# Shaping a nanobody against a DUF664 protein

The target was a DUF664 domain-containing protein from Bacillales.

Target sequence: MHYQVKNNGDYTEKIGELVSMLDITRDGTLKDLEGLSVEDLDYLTDESANSIGMLLAHMAAIEFVHQLITFENRDFSEEEWKVWGAAIDMGEKGRSEIKGFPLSYYLQKLKEVREYTLSQLKMKTDEWLYTEGLWPNGVKVNHYYFWYHVMEDELGHRGQIRLIKKQLRSKSEI

Starting nanobody, numbered sequentially along the chain: DVQLVESGGGLVQPGGSLRLSCAASESISKFFMLAWYRQGPGEQRELVAVIMGSVLTQYADSVKGRFTISRDNAKNMVYLLMSNLRPEDTAVYYCNRGGREPWGQGTQVTVSS

Predicted starting complex, target first:
Amino acid sequence: MHYQVKNNGDYTEKIGELVSMLDITRDGTLKDLEGLSVEDLDYLTDESANSIGMLLAHMAAIEFVHQLITFENRDFSEEEWKVWGAAIDMGEKGRSEIKGFPLSYYLQKLKEVREYTLSQLKMKTDEWLYTEGLWPNGVKVNHYYFWYHVMEDELGHRGQIRLIKKQLRSKSEI
Amino acid sequence: DVQLVESGGGLVQPGGSLRLSCAASESISKFFMLAWYRQGPGEQRELVAVIMGSVLTQYADSVKGRFTISRDNAKNMVYLLMSNLRPEDTAVYYCNRGGREPWGQGTQVTVSS
């Protein structure tokens, strides 16, 4: 595990540092997931809660939509929405559709989405990070902010995962 | 094609408040980016506020601190809470998904004493 933000690949300087931060964040998430069973991943603290599995699928879906926005300047297609919608919305649809999967299922989704992210970032320059979105609506947000937000979302949900894990330990002690 | 229908406009005095509503004909959950625009007399349509996902918001400088955009995916609604209204806010307000056709009829907001 690395505790240094630095360019460790074939990236331009700022992009390489972004990738390093994304990697460091992911390593912490993966450590928190070690040993979780299907039952742990499906656990709901109450009827309105999100499970750990739902949060993992959500992180993958959030990264995916940011690929669409920053690499392709578009939103979900109908077909993409059928695949990712439950993970984006979570809630009752997420609770009904995102259950019964082993940890490896979620890790594979996270890996596949990240591999595409990295493949695209290798083709970008630091200037691309500061490019404002070119949406027809005139939104003034740059690509750097969007990718910071992907990391921010994962960090927030990692905190939620830790709280659920604490609850699981309390339940199993009884 | 999704239909977005605006409502909640009206005549209000300076300093007053209004909440605009936008009802969608289909689930808005699949639209990551939703926005409010406005068009004053003889002016071009301008972006007022945008919400991306559930929490990422951005506002025109002229409305920052006074307007709040929100969405309720369960009710298929987008809202614009407007406070401390000024005569310059007088316009037809439109809800849209990223500046794309078709546009609705909009809802008129008139701020005058």

Every structure and binding effect described here came from computation, not measurement.

## The CDR2 and CDR3 loops

The first mutant combined Q58L/G98R/R100G, one change in the binder's CDR2 loop and two in CDR3. All told, it was predicted to bind far more strongly than the starting nanobody, which had no reliable placement on the target. The binder's new L58 lay against target V139, V141, Y145 and F146, a greasy patch that plausibly suited leucine better than polar glutamine. Binder R98 hydrogen-bonded to the backbone of target N73 and leaned on R74, while binder G100 made no lasting contact. The changes came together, so none could take sole credit. This mutant became the template, the running best on which further changes were made.

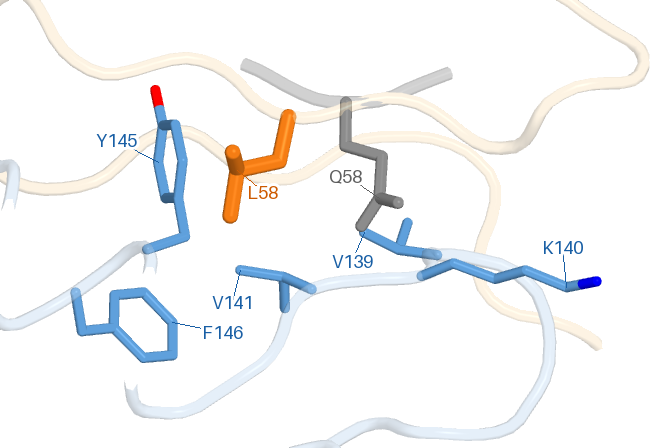
Q58L beside target V139, V141, Y145 and F146, with the old side chain in gray, the new one in orange and target residues in blue. Throughout, dashed lines are the polar contacts of just the one model drawn; a bond that most other predictions lack is treated as absent in the text.

## CDR1 and the helix around target V65

Next came F32H/L58F. With this pair installed, the nanobody was expected to be a far inferior binder. In the template, F32 of CDR1 nestled among target I62, V65, H66, I69, F76 and I88, and its backbone hydrogen-bonded to target D75. The mutant could not be placed with confidence. Histidine may have been too polar for that mostly hydrophobic surface, phenylalanine too bulky at binder position 58, or both.

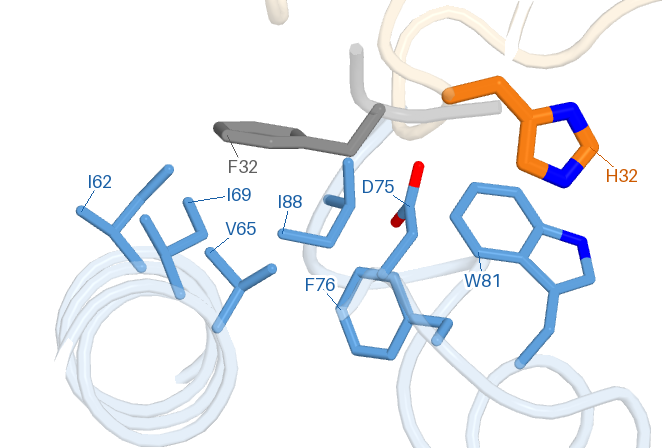
F32H laid onto the template's pose, near target I62, V65, I69, F76 and I88.

When F32L was applied alone, predicted binding went down sharply, and no dependable pose remained. Leucine is hydrophobic too, so greasiness was apparently not enough. The surface around target V65 and I69 seemed to need the size and flat face of the phenylalanine ring.

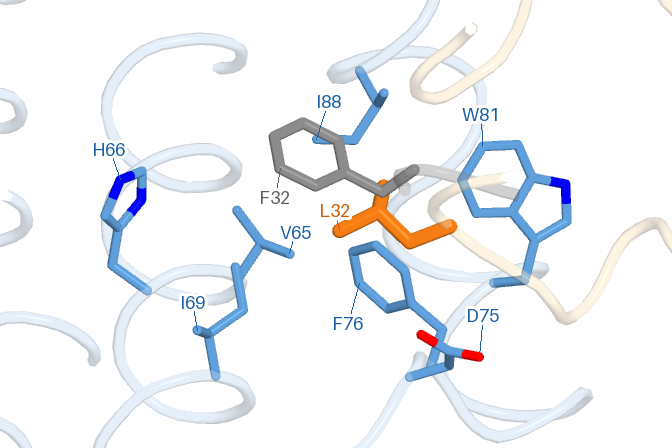
F32L among target V65, H66, I69, F76 and I88.

The S29N/F31L/F32L mutant bound much more weakly in the model. The template's S29 only grazed target W81 and D89, and its F31 only brushed target D75. The mutant had no trustworthy pose, but F32L had done that by itself, so little could be learned about the other two changes.

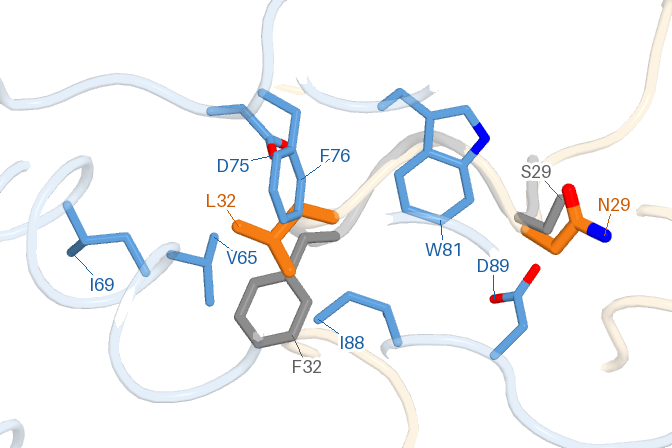
F32L and S29N laid onto the template's pose, with target V65, I69, F76, W81 and D89.

With S29R/F32L/R98G in place, the prediction was for a far poorer binder, again without a settled position on the target. Besides losing the F32 ring, the binder gave up the arginine side chain that had reached target N73 and R74. Whatever R29 offered did not compensate.

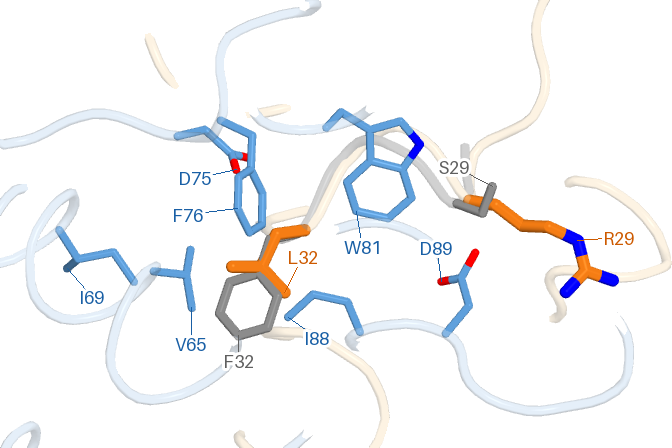
F32L and S29R overlaid on the template's pose, near target V65, I69, W81 and D89.

## CDR3 and the loop around target N73

When R98D was made on its own, computed binding fell steeply. The hydrogen bond to target N73 and the packing on R74 disappeared, leaving the aspartate just skimming target W135. Farther away, binder L58 lost touch with target Y145 and F146. Aspartate is short and cannot donate a hydrogen bond to a backbone carbonyl, and its negative charge may have been unwelcome near target D75. The losses in CDR2 suggested that R98 helped to seat the whole nanobody.

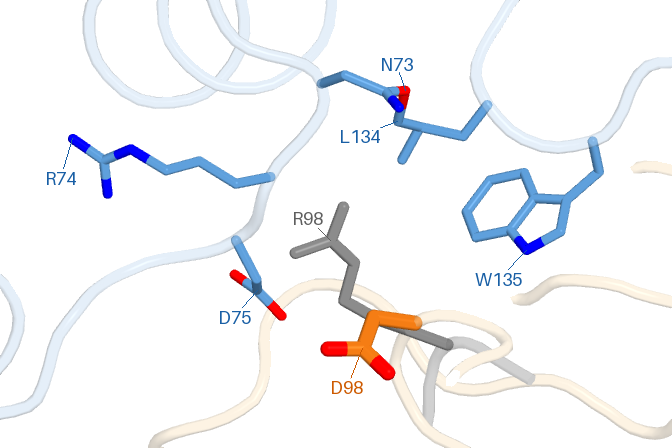
R98D with target N73, R74, D75, L134 and W135.

Taken together, F32L/M52I/R98G gave much weaker predicted binding and no convincing pose. The template's M52, in CDR2, had rested on target I69 and F146. A branched isoleucine might fit there less easily than flexible methionine, but the accompanying changes hid any effect of its own.

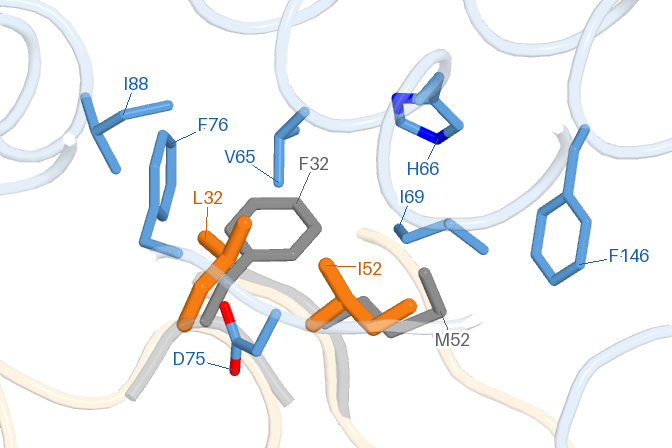
F32L and M52I laid onto the template's pose, with target V65, I69, F76 and F146.

Carrying F32L/R98I, the nanobody was modelled as a far inferior binder. Its placement was uncertain, so no new contacts could be read. Isoleucine kept some hydrocarbon bulk at binder position 98, but it had no way to reproduce arginine's hydrogen bond to target N73, and it did not rescue F32L.

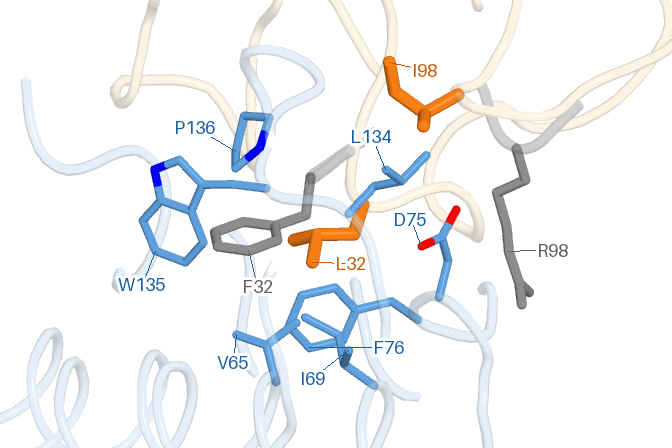
F32L and R98I near target V65, I69, F76, L134 and W135.

When F32V/R98Y was applied, expected binding dropped a long way. Binder V32 kept the backbone hydrogen bond to target D75 and still touched V65 and F76, but no longer reached I62, H66, I69 or I88. Binder Y98 lay on target L134 and W135 instead of N73 and R74, while binder L58 traded target Y145 for W135. The fresh hydrophobic contacts apparently could not replace the lost ones.

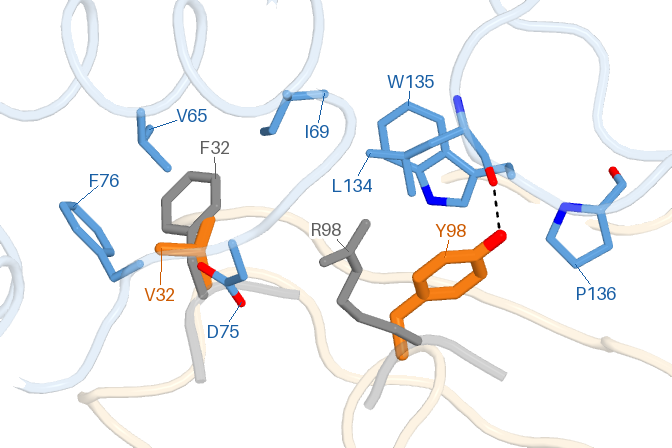
F32V and R98Y with target V65, D75, F76, L134 and W135.

## CDR2 and the patch around target V139

All told, the L58V mutant was predicted to bind far more weakly, and it lacked a reliable pose. Leucine had spanned from target V139 and V141 in a loop to Y145 and F146 on a helix. Valine is one carbon smaller and branches next to the backbone, so it probably fell short. As at binder position 32, shape seemed to matter along with hydrophobicity.

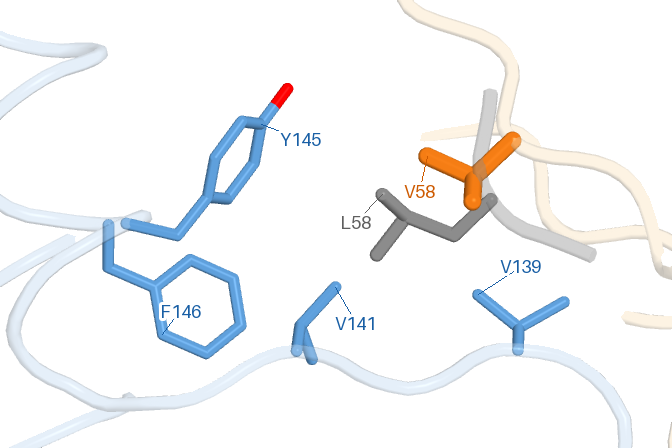
L58V facing target V139, V141, Y145 and F146.

With F31Y/F32L/Y59F installed, the nanobody was expected to prove much worse, and it could not be positioned confidently. Two of the changes added or removed a hydroxyl at marginal contacts, binder F31 by target D75 and binder Y59 by target V139. F32L was sufficient to explain the loss, leaving their effects unknown.

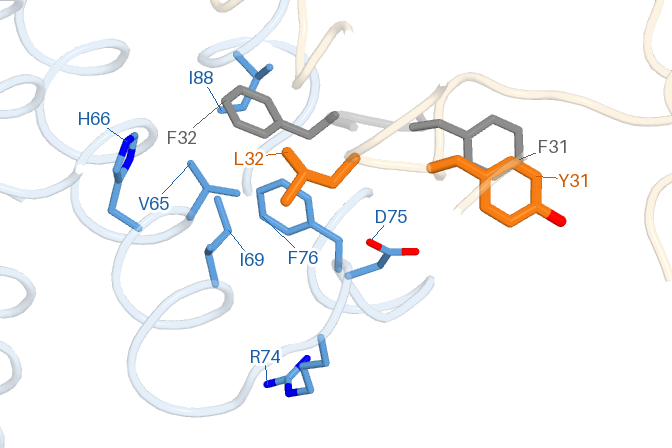
F32L and F31Y near target V65, I69, R74, D75 and F76.

## CDR1 and the surface around target W81

When S29R was applied alone, predicted binding stayed about flat. Where serine had made only glancing contact with target W81 and D89, arginine formed a salt bridge with D89. Charge pairs at the edge of an interface often gain little, because they displace water and restrain a flexible side chain, and that may have happened here. The template stayed unchanged.

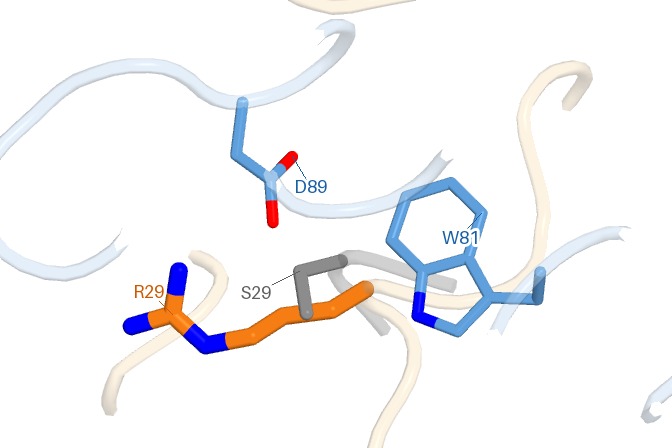
S29R beside target W81 and D89.

Overall, the F32L/Y59K/R98Q mutant was computed to bind much more weakly, with no credible pose. Lysine put a charge where binder Y59 had brushed target V139, and glutamine offered a shorter, neutral substitute for binder R98. Neither could be judged separately with F32L present.

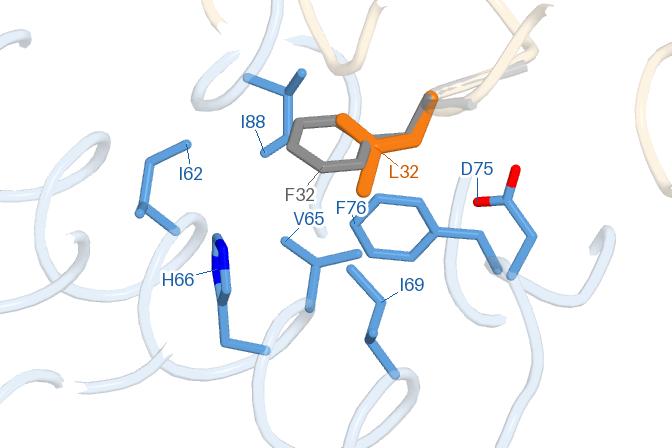
F32L overlaid on the template's pose, among target I62, V65, H66, I69 and F76.

With S29R/K30R installed, the nanobody was predicted to be a superior binder. Its R29 formed the salt bridge with target D89 and now also lay against W81. Binder K30 had made a salt bridge with target E78 and touched W81; R30 gave up that bridge, packed against both residues and hydrogen-bonded to the backbone of target F76. Arginine's broad, flat tip suits both packing and hydrogen bonding. Since S29R alone had been neutral, K30R appeared to make the difference, either by itself or in partnership with R29. Both changes entered the template.

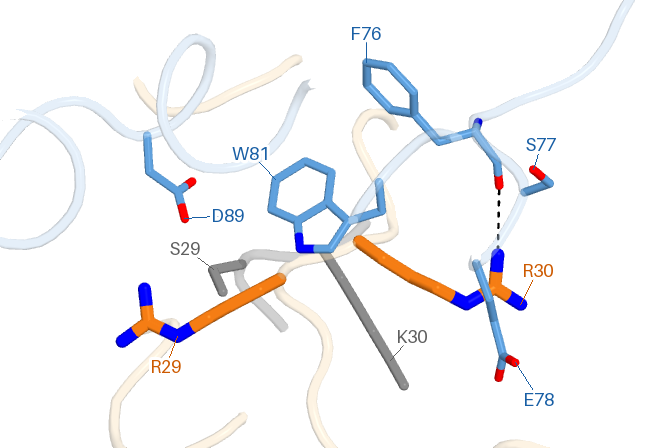
K30R and S29R with target F76, S77, E78, W81 and D89.

## CDR2 and the helix around target H149

When L56Y was applied to this new template, modelled binding went up. Tyrosine preserved leucine's contact with target H149 and added a hydrogen bond to D153, one helical turn along. A ring tipped with a hydroxyl seemed well matched to this more polar stretch. Elsewhere, binder E46 gained contact with target G138, and binder D61 lost a salt bridge with target K140. L56Y was carried forward.

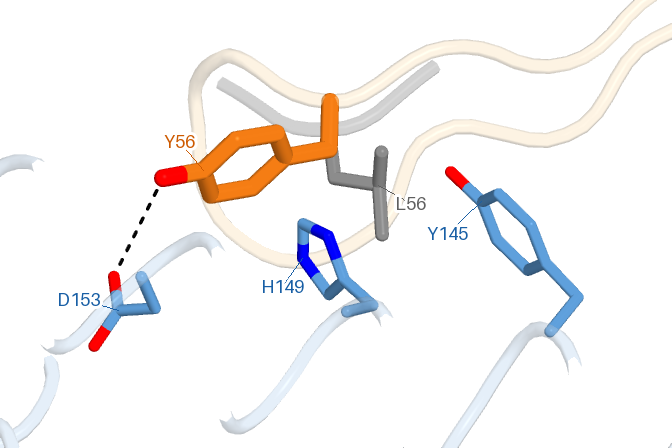
L56Y alongside target Y145, H149 and D153.

## Neighboring positions in CDR1 and CDR2

On balance, the F31M mutant was predicted to bind more weakly. In the current template, F31 rested against target D75, whereas methionine hardly reached it. The rigid ring probably held that contact better than a flexible chain. The salt bridge between binder D61 and target K140 returned, but did not offset the change.

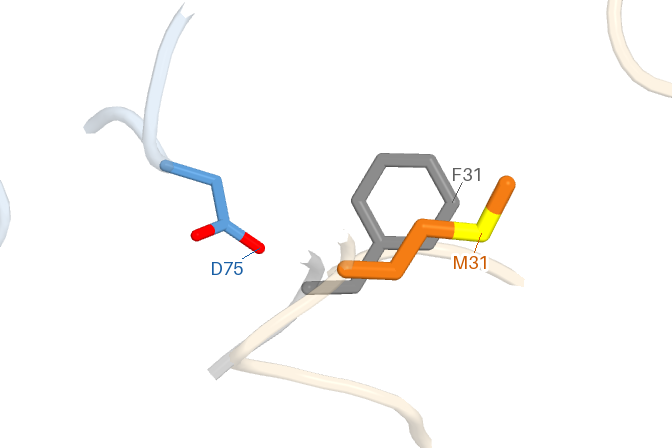
F31M next to target D75.

With R29S/F32L in place, the nanobody was expected to be a far inferior binder, and its pose became uncertain. The changes removed the arginine that met target W81 and D89, along with the ring that covered target I62, V65, H66 and I69. Keeping binder R30 and Y56 was not enough to withstand the combined loss.

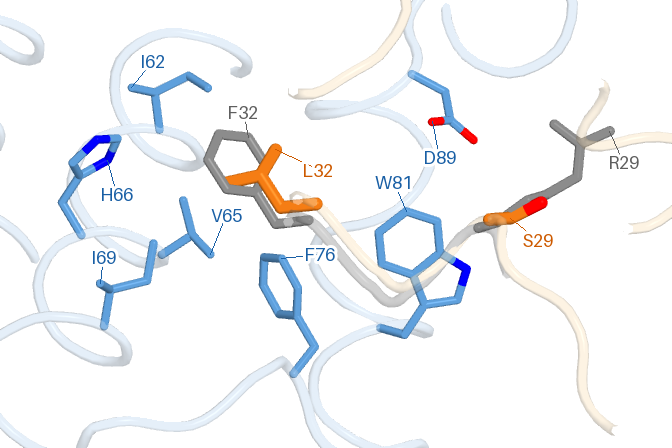
F32L and R29S with target I62, V65, H66, I69, W81 and D89.

When G53T was applied in CDR2, predicted binding went down steeply. Neither glycine nor threonine made steady contact with the target, although the binder's framework residue R45 lost a backbone hydrogen bond to target N137. The contacts did not explain so large a drop. One possibility is that the loop needed a backbone shape or a tight space that glycine allows.

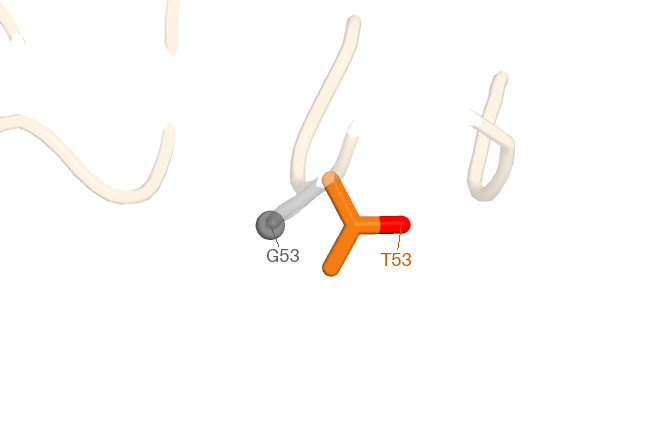
G53T in the binder, with no target residue close enough to be drawn.

## The whole interface

The best design overall was the template that emerged from L56Y. It carried S29R/K30R/L56Y/Q58L/G98R/R100G, had a confidently modelled interface and was predicted to bind far more strongly than the starting nanobody.

Final sequence: DVQLVESGGGLVQPGGSLRLSCAASESIRRFFMLAWYRQGPGEQRELVAVIMGSVYTLYADSVKGRFTISRDNAKNMVYLLMSNLRPEDTAVYYCNRRGGEPWGQGTQVTVSS

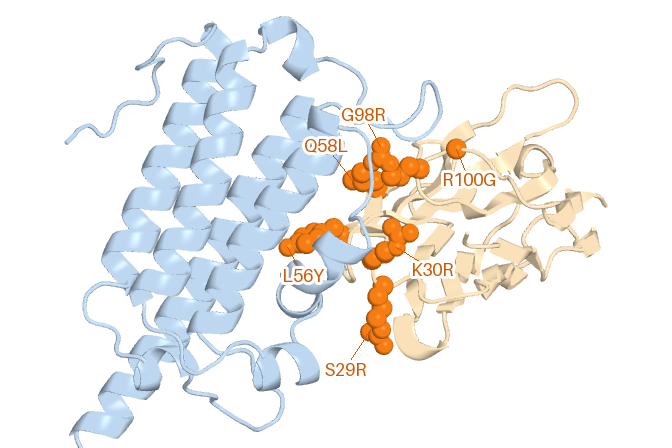
The final complex, with the target in pale blue, the binder in pale orange and the side chains that differ from the start as orange spheres.

For this target, the predictions favored two closely fitted hydrophobic anchors and a long hydrogen-bond donor. These were the binder's F32 on the helix spanning target I62 to I69, its L58 on target V139, V141 and Y145, and its R98 at target N73 and R74. A single substitution at each was enough to cause a large predicted loss.

Around those anchors, the models preferred paired arginines at binder positions 29 and 30, facing target W81 and its acidic neighbors. They also favored phenylalanine over methionine at binder position 31, and a tyrosine at 56 that could reach target D153. In the final model, binder R97 formed a salt bridge with target D75, and framework residues including Y37, R45, L47 and W103 met the target loop from L134 to V139, though none of these was varied.

The predictions argued against smaller aliphatic residues at binder position 32, a shorter side chain at 58, an acid at 98 and threonine in place of G53. An added salt bridge did not by itself improve computed binding. What they favored was keeping the anchors intact while adding side chains nearby that could both pack and form hydrogen bonds.